Mutations in a nanobody designed against a bacterial Sel1 repeat family protein

The target is a bacterial Sel1 repeat family protein, with the sequence MSGRGALVTNRFGWRWLLAAMMVLLSCPFSSAFADPSSRHQLQALAGQGDANAQWMLGQALLTGSLGETDEAEAVRWLQLAADQGHVLAQRDMGMLYEQGQGVTQDVLEAFFWYSLASRQDSSRARLRRDALAAMLTVEQHEAIAARLKGWRPRK

The starting nanobody, numbered sequentially along its chain, is QVQLVESGGGLVQAGGSLRLSCAASGFTSSINSMWWYRQAPGKEREWVAAINSNSGRTWYADSVKGRFTISRDNAKNTVYLQMNSLKPEDTAVYYCNVLTPFTSPGDWDYWGQGTQVTVSA

Structure prediction before any mutation:
């Protein structure tokens, strides 16, 4: 009886970071976020500024793993994570701007976010950045270079 | 499931020509743009050419401008890469690539299996 309660407490109540990590590691489907307690815990952690939680929440809002999609809200969470230097959020911001998903399409903004993710060895972002580079004017390259030089992650 | 199948690679002498094809299937929405990349042995994959499906605009890497032409057949969801004046440094596996809306982690960029191009001196 106490062992069953301890197992539940250890995996669920005490280790919401582990629950979030398990969801990350084992989340092939949207059902991983169906538990209302896990959803509220993720939302609370994202609201407190945790970059991984913000990225996970943004991903969930794109995929519908929390029950519904909301691309505009997803962009807001992913932007917060990307502003903190979260590499996967920066890559995702690049993709969303490149395709105009949840934001108006903007190749220049996509190039900026992919460039930041590339600094952190995101090979997917580098491949996208290289393709977009050919579409930019010299003036646009110079503007993004200046923006990248001055960019610092927020805390 | 989205599938991209490249074809048309082979062995050709320097100065020769090849035409690559990339057939896309399994998309639930229109393909907006398609890209060609290549990867030479021991090198990182590099971008070669792009086409926007809607406007028909094309872009090329400096190393292939004037020699390669990307084109599309929207009715067949097929993109072509006409490669003329081939050089030994064009030897690589050529990949086509598309983007789709983000609907799950890792499901927004798709690649074909690649087709080998070998240019002999």
């Amino acid at each position: 009886m106490s062992g069953r309660g301890a197992l539940v407490t250890n995996r669920f109540g005490w280790r919401w970071l582990l629950a979030a990590m398990m969801v990350l590691l084992s989340c092939p489907f949207s059902s991983a976020f169906a538990d209302p307690s896990s959803r509220h815990q993720l939302q609370a952690l994202a609201g407190q500024g945790d970059a991984n939680a913000q990225w996970m929440l943004g991903q969930a809002l794109l995929t519908g793993s929390l029950g519904e999609t909301d691309e505009a809200e997803a962009v807001r969470w992913l932007q917060l994570a990307a502003d903190q230097g979260h590499v996967l959020a920066q890559r995702d911001m690049g993709m969303l701007y490149e395709q105009g998903q949840g934001v108006t399409q903007d190749v220049l903004e996509a190039f900026f976010w992919y460039s930041l993710a590339s600094r952190q060895d995101s090979s997917r972002a580098r491949l996208r950045r290289d393709a977009l580079a050919a579409m930019l004017t010299v003036e646009q390259h110079e503007a993004i270079a200046a923006r990248l030089k001055g960019w610092r992650p927020r805390k | 499931q989205v599938q991209l199948v490249e074809s048309g690679g082979g062995l050709v002498q320097a100065g020769g020509s090849l035409r690559l094809s990339c057939a896309a299937s399994g998309f639930t929405s229109s393909i907006n743009s398609m890209w060609w990349y290549r990867q030479a042995p021991g090198k990182e994959r590099e971008w070669v050419a792009a086409i926007n499906s809607n406007s028909g605009r094309t872009w090329y890497a400096d190393s292939v401008k004037g020699r390669f032409t990307i084109s599309r057949d929207n009715a067949k969801n097929t993109v072509y890469l006409q490669m003329n004046s081939l050089k030994p440094e064009d030897t690589a596996v050529y990949y086509c690539n598309v983007l789709t809306p983000f609907t799950s982690p890792g499901d927004w960029d798709y690649w074909g299996q690649g087709t080998q191009v070998t240019v002999s001196a």

All structures and binding outcomes described here are computational predictions, and none comes from an assay.

In comparison to the starting design, the trial 1 binder, carrying p.Asn54Arg, p.Phe102Met and p.Asp107Glu, shows a predicted gain in affinity. Only position 102, in CDR3, holds steady contact with the target. Like Phe, Met lies against target Leu62 and Met95 and keeps a backbone hydrogen bond to target Gln101, though it gives up target Gln59. A flexible hydrophobic side chain may suit this patch, but no single mutation can be credited. All three are carried forward in what becomes the current lead.

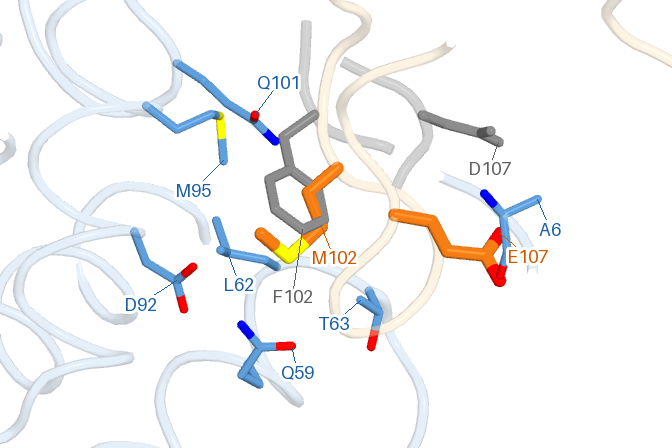
Mutations p.Phe102Met and p.Asp107Glu near target Leu62, Met95 and Gln101, with old side chains in gray, new ones in orange and target residues in blue. Throughout, dashed lines are the polar contacts of just the one model drawn; the text counts only contacts that most of the models share.

In the p.Leu99Arg variant of trial 2, the predicted bond with the target is much weaker than in the current lead. Leu99, in CDR3, rests against target Glu98, Gln99 and Arg128. Arg forms a salt bridge to Glu98 and a hydrogen bond to target Tyr114, but brings a positive charge close to Arg128. Binder Glu44 and Arg45 also lose contacts with target Arg126. Repulsion and a poorer fit probably outweigh the new polar bonds.

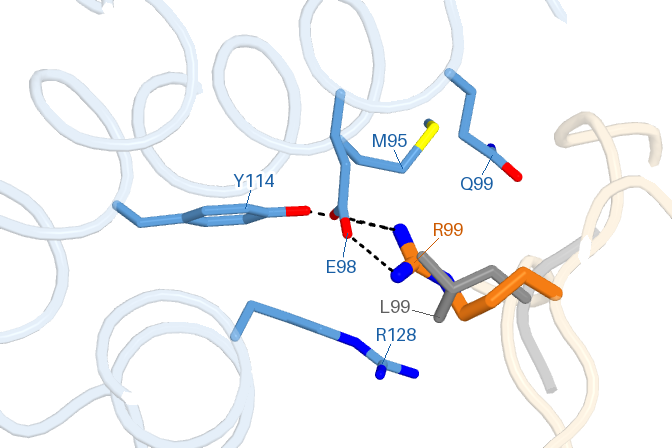
Mutation p.Leu99Arg near target Glu98, Tyr114 and Arg128.

Once p.Leu99Phe and p.Asp109Asn are introduced in trial 3, the nanobody is predicted to become a far weaker binder. Phe99 retains only target Arg128. In CDR3, neutral Asn109 cannot make the salt bridge that Asp forms with target Arg124, and leans on target Leu127 instead. The binder shifts, and its framework Tyr37 loses its hold on Leu127 and Arg128. Either the rigid ring or the missing charge could be responsible.

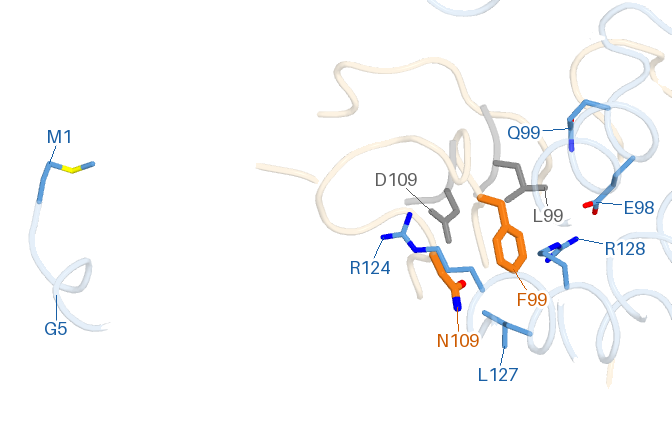
Mutations p.Leu99Phe and p.Asp109Asn near target Arg124, Leu127 and Arg128.

Relative to the current lead, the trial 4 binder, carrying p.Pro101Gly and p.Thr103Pro, shows a large loss of predicted affinity. The original CDR3 residues only graze the target, Pro101 at target Gln99 and Gln101, and Thr103 at target Thr63. The variant has no reliable bound arrangement. Since Gly frees the backbone and Pro restricts it, the mutations may distort the loop on either side of binder Met102.

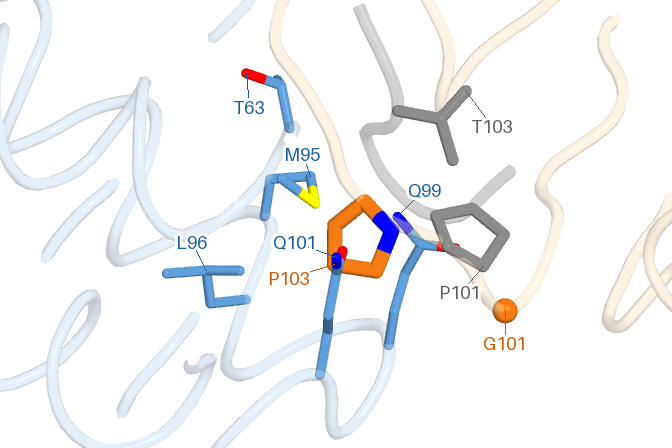
Mutations p.Pro101Gly and p.Thr103Pro, overlaid on the earlier design's pose, near target Thr63, Gln99 and Gln101.

In the p.Leu99Pro and p.Met102Arg variant of trial 5, modelled binding is much weaker than in the current lead. The variant cannot be placed on the target with confidence, so its contacts are unknown. Pro would constrain CDR3 and offer less surface to target Arg128, while Arg would bring a charge to the nonpolar side chains of target Leu62 and Met95.

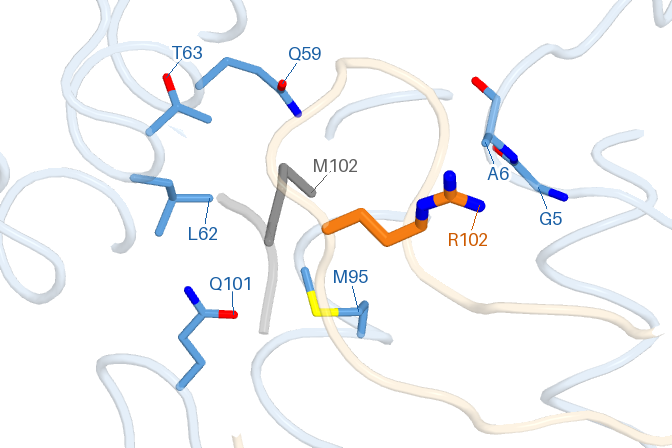
Mutation p.Met102Arg, overlaid on the earlier design's pose, near target Leu62 and Met95.

With p.Asn97Arg and p.Met102Phe introduced in trial 6, the nanobody becomes a far weaker binder in the prediction. No dependable complex emerges. In the current lead, CDR3 residue Asn97 hydrogen-bonds to target Arg128, and Arg here would set two positive charges side by side. Phe102 is accommodated in the starting design, which makes Arg97 the likelier cause of the lost pose, although it is not tested alone.

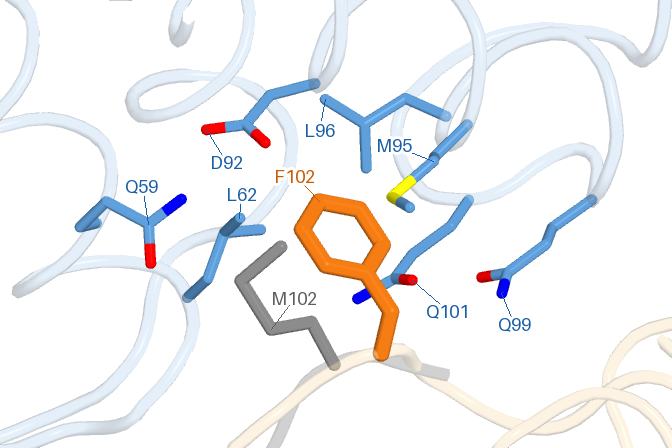
Mutation p.Met102Phe near target Gln59, Leu62 and Met95.

Compared with the current lead, the trial 7 binder, carrying p.Leu99Glu, p.Pro101Ile and p.Ser104Arg, shows a steep fall in computed affinity. Its position on the target is uncertain. Glu99 might pair with target Arg128, but would also sit near the like charge of target Glu98. The other mutations replace CDR3 residues that have only glancing contacts, and their share of the loss is unknown.

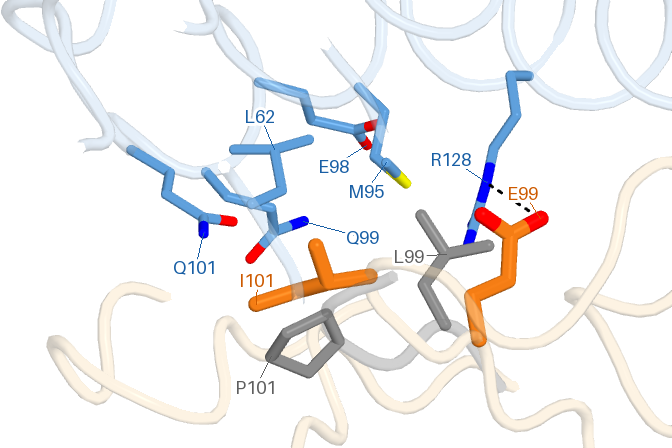
Mutations p.Leu99Glu and p.Pro101Ile near target Glu98, Gln101 and Arg128.

In the p.Trp35Asp, p.Leu99Trp and p.Asp109Asn variant of trial 8, the bond with the target is expected to be much weaker than in the current lead. No trustworthy binding mode is found. Trp35, in CDR1, and Leu99 both lie against target Arg128, and the mutations make one small and charged and the other bulky. Asn109 also removes the charge that pairs with target Arg124. Any of these could upset the interface.

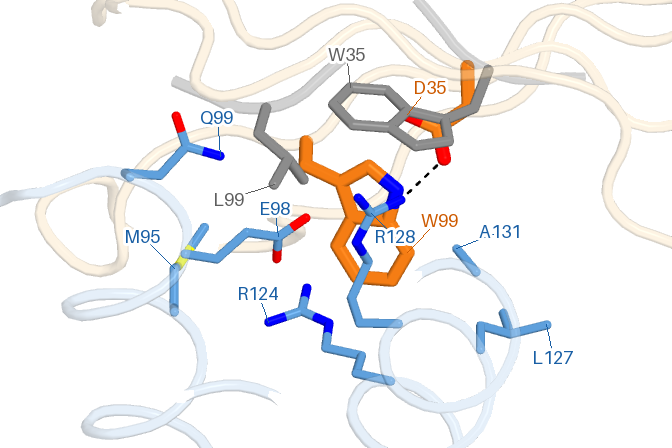
Mutations p.Trp35Asp and p.Leu99Trp near target Glu98, Gln99 and Arg128.

Once p.Ala50Gly and p.Pro105Asn are introduced in trial 9, the nanobody becomes a tighter binder by prediction. Ala50, in CDR2, brushes target Met135, and Pro105, in CDR3, rests on target Thr63, whereas neither replacement makes a lasting contact. Binder Trp59 regains a contact with target Ala134, and binder Trp35 loses Arg128. These contacts do not explain the gain, though removing Pro may let CDR3 settle more comfortably. Both mutations join the current lead.

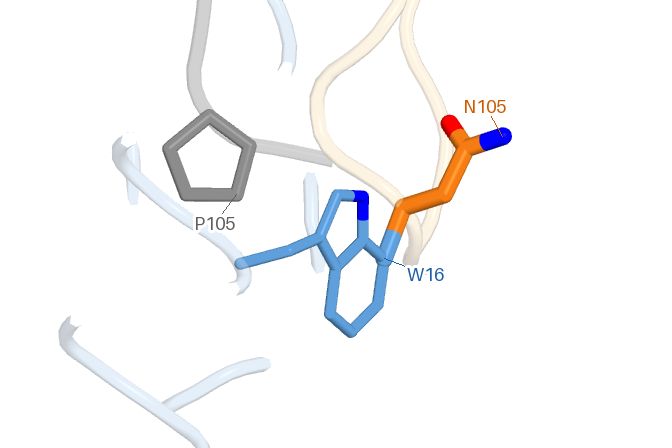
Mutation p.Pro105Asn near target Trp16, with the old binder overlaid on the new pose.

In comparison to the current lead, the trial 10 binder, carrying p.Pro101Lys, p.Ser104Glu and p.Gly106Leu, shows essentially no change in predicted affinity. Lys101 contacts target Gln101 as Pro does, and Glu104 remains at the fringe of target Thr63. Leu106 goes beyond the light touch of Gly to lie against target Gln59 and Thr63. Elsewhere, binder Asn32 gains a hydrogen bond to target Gln99, while binder Asn97 loses its bond to Arg128. Gains and losses may cancel, and the mutations are not kept.

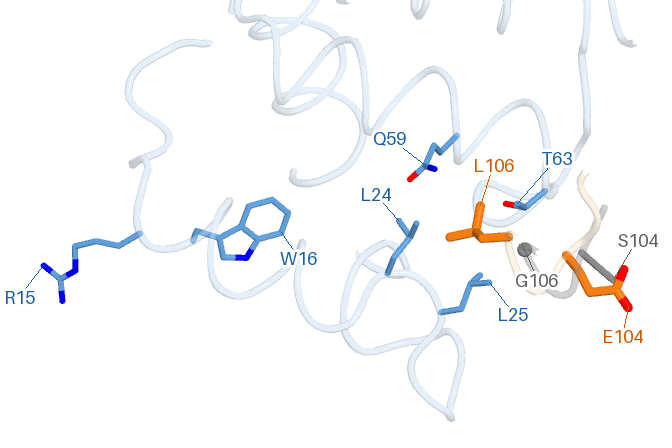
Mutations p.Ser104Glu and p.Gly106Leu near target Gln59 and Thr63.

In the p.Met102Ser and p.Glu107Phe variant of trial 11, computed binding is much weaker than in the current lead. Met102 by now covers target Gln59, Leu62, Thr63 and Met95. Ser keeps the backbone hydrogen bond to target Gln101 but none of this packing, and the binder moves on the target. Position 107 has no stable contact as Glu or Phe, so the uncovered patch is the more plausible cause.

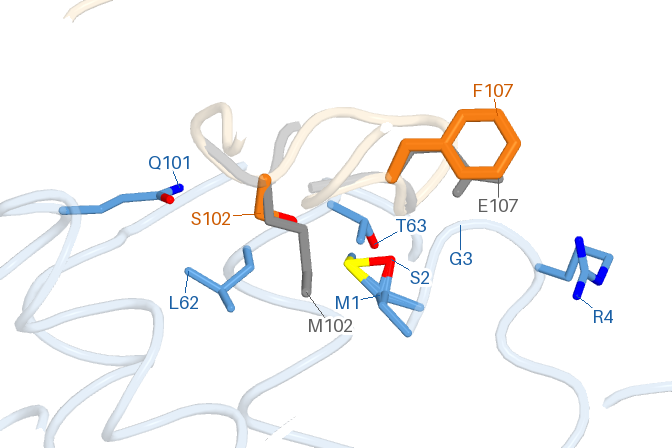
Mutations p.Met102Ser and p.Glu107Phe near target Leu62, Thr63 and Gln101.

When p.Asn97Gly, p.Leu99Ser and p.Ser104Tyr are introduced in trial 12, the nanobody is predicted to become a far weaker binder. Its bound position cannot be established. Gly97 has no side chain to hydrogen-bond with target Arg128, and Ser99 is probably too small to fill the space beside target Glu98 and Arg128. The effect of Tyr104, in place of a Ser that skims target Thr63, cannot be separated from these.

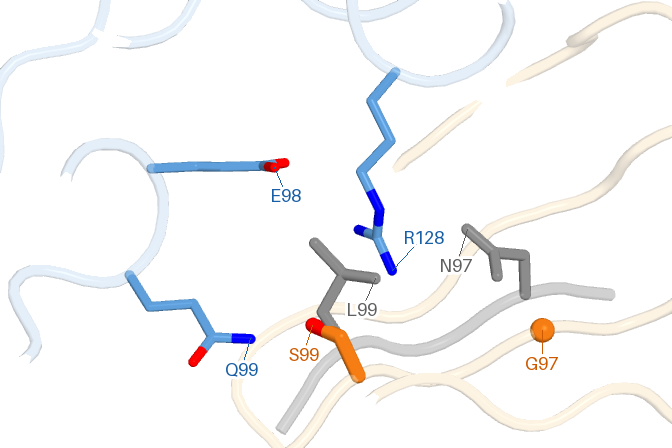
Mutations p.Asn97Gly and p.Leu99Ser near target Glu98, Gln99 and Arg128.

Against the current lead, the trial 13 binder, carrying p.Trp59Ile, p.Asn97Ile and p.Met102Tyr, shows a large predicted loss of affinity. In CDR2, Ile59 keeps the contacts of Trp with target Ala134 and Met135, but Ile97 loses the hydrogen bond to target Arg128. Tyr102 retains much of the packing of Met and adds hydrogen bonds to target Gln59 and Asp92. The binder shifts, however, and its Glu44 and Arg45 lose contacts with target Arg126. The added bonds apparently do not compensate.

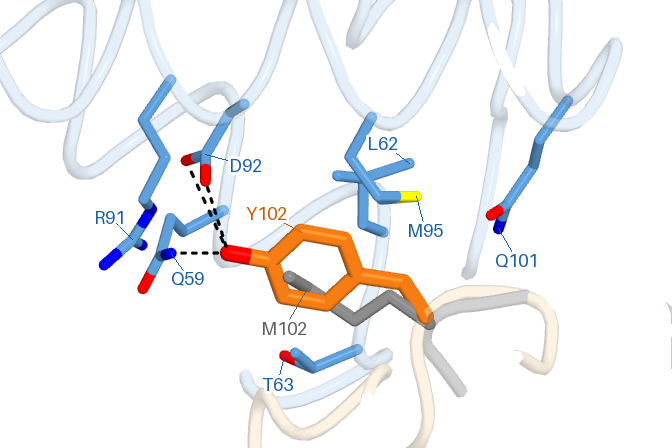
Mutation p.Met102Tyr near target Gln59, Leu62, Asp92 and Met95.

In the p.Met102Phe and p.Asn105Pro variant of trial 14, the modelled bond with the target is much weaker than in the current lead. Both mutations restore starting residues. Phe102 touches the same target residues as Met, Pro105 returns to target Thr63, and binder Trp35 recovers Arg128. The contacts therefore leave the loss unexplained. A rigid ring and a proline together may strain CDR3.

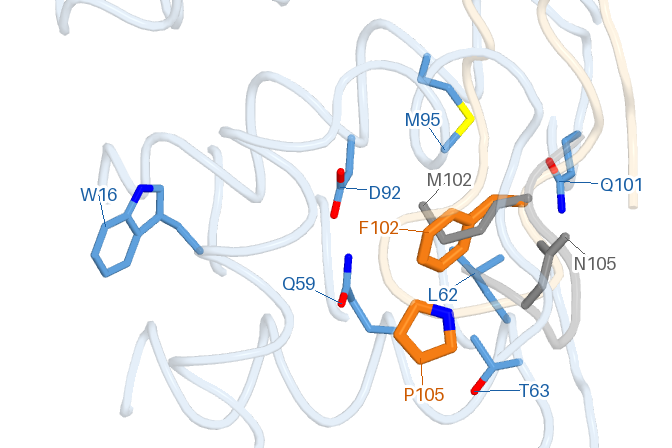
Mutations p.Met102Phe and p.Asn105Pro near target Leu62, Thr63 and Met95.

Once p.Ser104Arg and p.Asp109Asn are introduced in trial 15, the nanobody is expected to be a far weaker binder. Arg104, like Ser, scarcely reaches target Thr63. Asn109 stays against target Arg124 but forms no salt bridge, and binder Asn97 loses its hydrogen bond to target Arg128. Every Asn109 variant fares poorly, which suggests that the negative charge matters, though the mutation is never isolated.

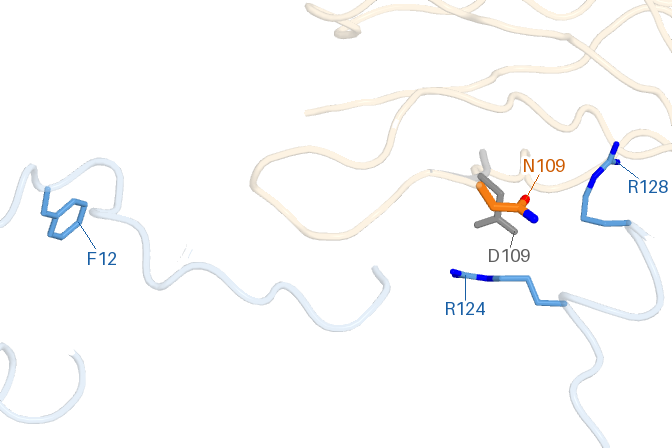
Mutation p.Asp109Asn near target Arg124 and Arg128.

Compared with the current lead, the trial 16 binder, carrying p.Gly50Ser, shows a gain in predicted affinity. Gly50 has no steady contact, while Ser lightly touches target Ala131. Binder Trp35 regains target Arg128, and binder Leu99 regains target Gln99. With so little direct contact, Ser may act by supporting neighboring binder side chains or steadying the backbone. The mutation is carried forward.

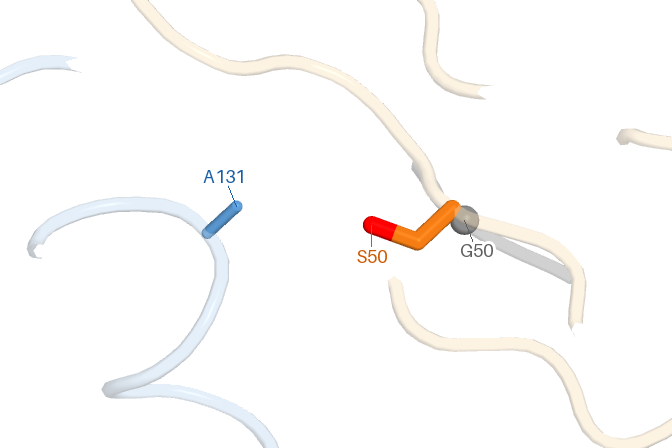
Mutation p.Gly50Ser near target Ala131.

In the p.Leu99Ile, p.Pro101Arg and p.Met102Asp variant of trial 17, predicted binding is weaker than in the current lead. Ile99 keeps target Gln99 and Arg128 but loses Glu98, and Arg101 contacts target Gln101 as Pro does. Asp102 gives up both the packing and the backbone hydrogen bond of Met, and the binder shifts. A short, charged side chain probably suits target Leu62 and Met95 poorly. The mutations are not kept.

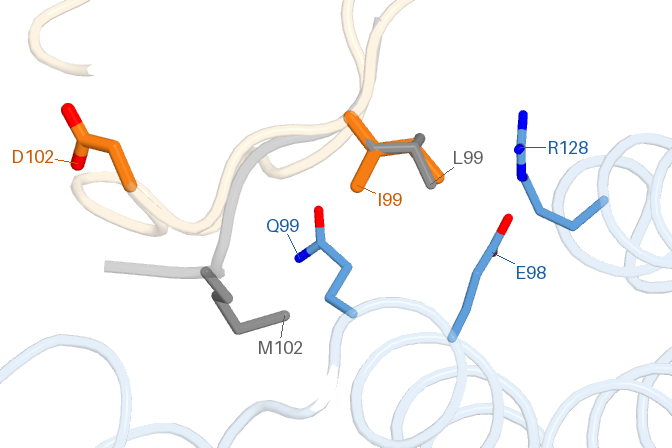
Mutations p.Leu99Ile and p.Met102Asp, with the old binder overlaid on the new pose and target Glu98, Gln99 and Arg128 drawn.

The best design overall comes from trial 16 and differs from the start by p.Ala50Ser, p.Asn54Arg, p.Phe102Met, p.Pro105Asn and p.Asp107Glu. It is predicted to bind far more strongly than the start, with a confidently modelled interface. Its sequence is QVQLVESGGGLVQAGGSLRLSCAASGFTSSINSMWWYRQAPGKEREWVASINSRSGRTWYADSVKGRFTISRDNAKNTVYLQMNSLKPEDTAVYYCNVLTPMTSNGEWDYWGQGTQVTVSA

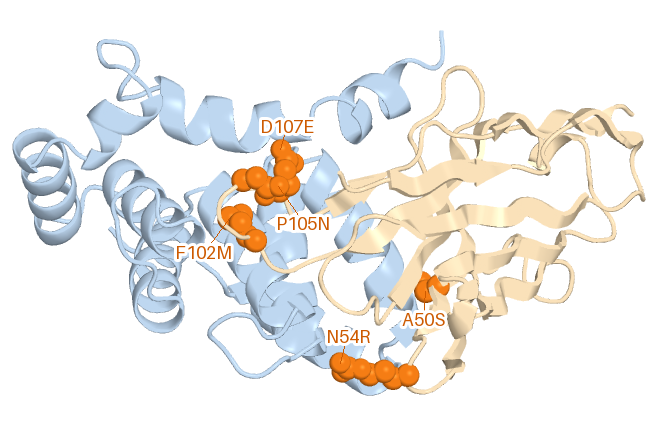
The final complex, with the target in pale blue, the binder in pale orange and side chains that differ from the start as orange spheres.

The predictions favor a binder that surrounds target Arg128 with uncharged side chains: Trp35, Leu99 and Trp108 for packing, and Tyr37 and Asn97 for hydrogen bonds. Acidic residues suit the target's other arginines, with binder Asp109 pairing with Arg124, Glu44 with Arg126 and, in the final model, Glu107 with Arg15. Binder Tyr37, Arg45 and Trp111 cover target Leu127, while Trp47 and Trp59 cover the helical stretch from target Asp130 to Met135. Of these framework contacts, none is tested by direct mutation.

In CDR3, the predictions favor Leu at position 99 and flexible, hydrophobic Met at 102 over target Leu62 and Met95, along with backbone hydrogen bonds from binder Thr100 and Met102 to target Gln99 and Gln101. The best design also has Asn at 105, and Ser is preferred to Gly at 50. The changes to avoid are a positive charge beside target Arg128, a small or charged residue at 102, loss of the acid at 109 and new prolines in CDR3, though most of these are inferred from combined mutations. Additional contacts alone do not ensure stronger predicted binding.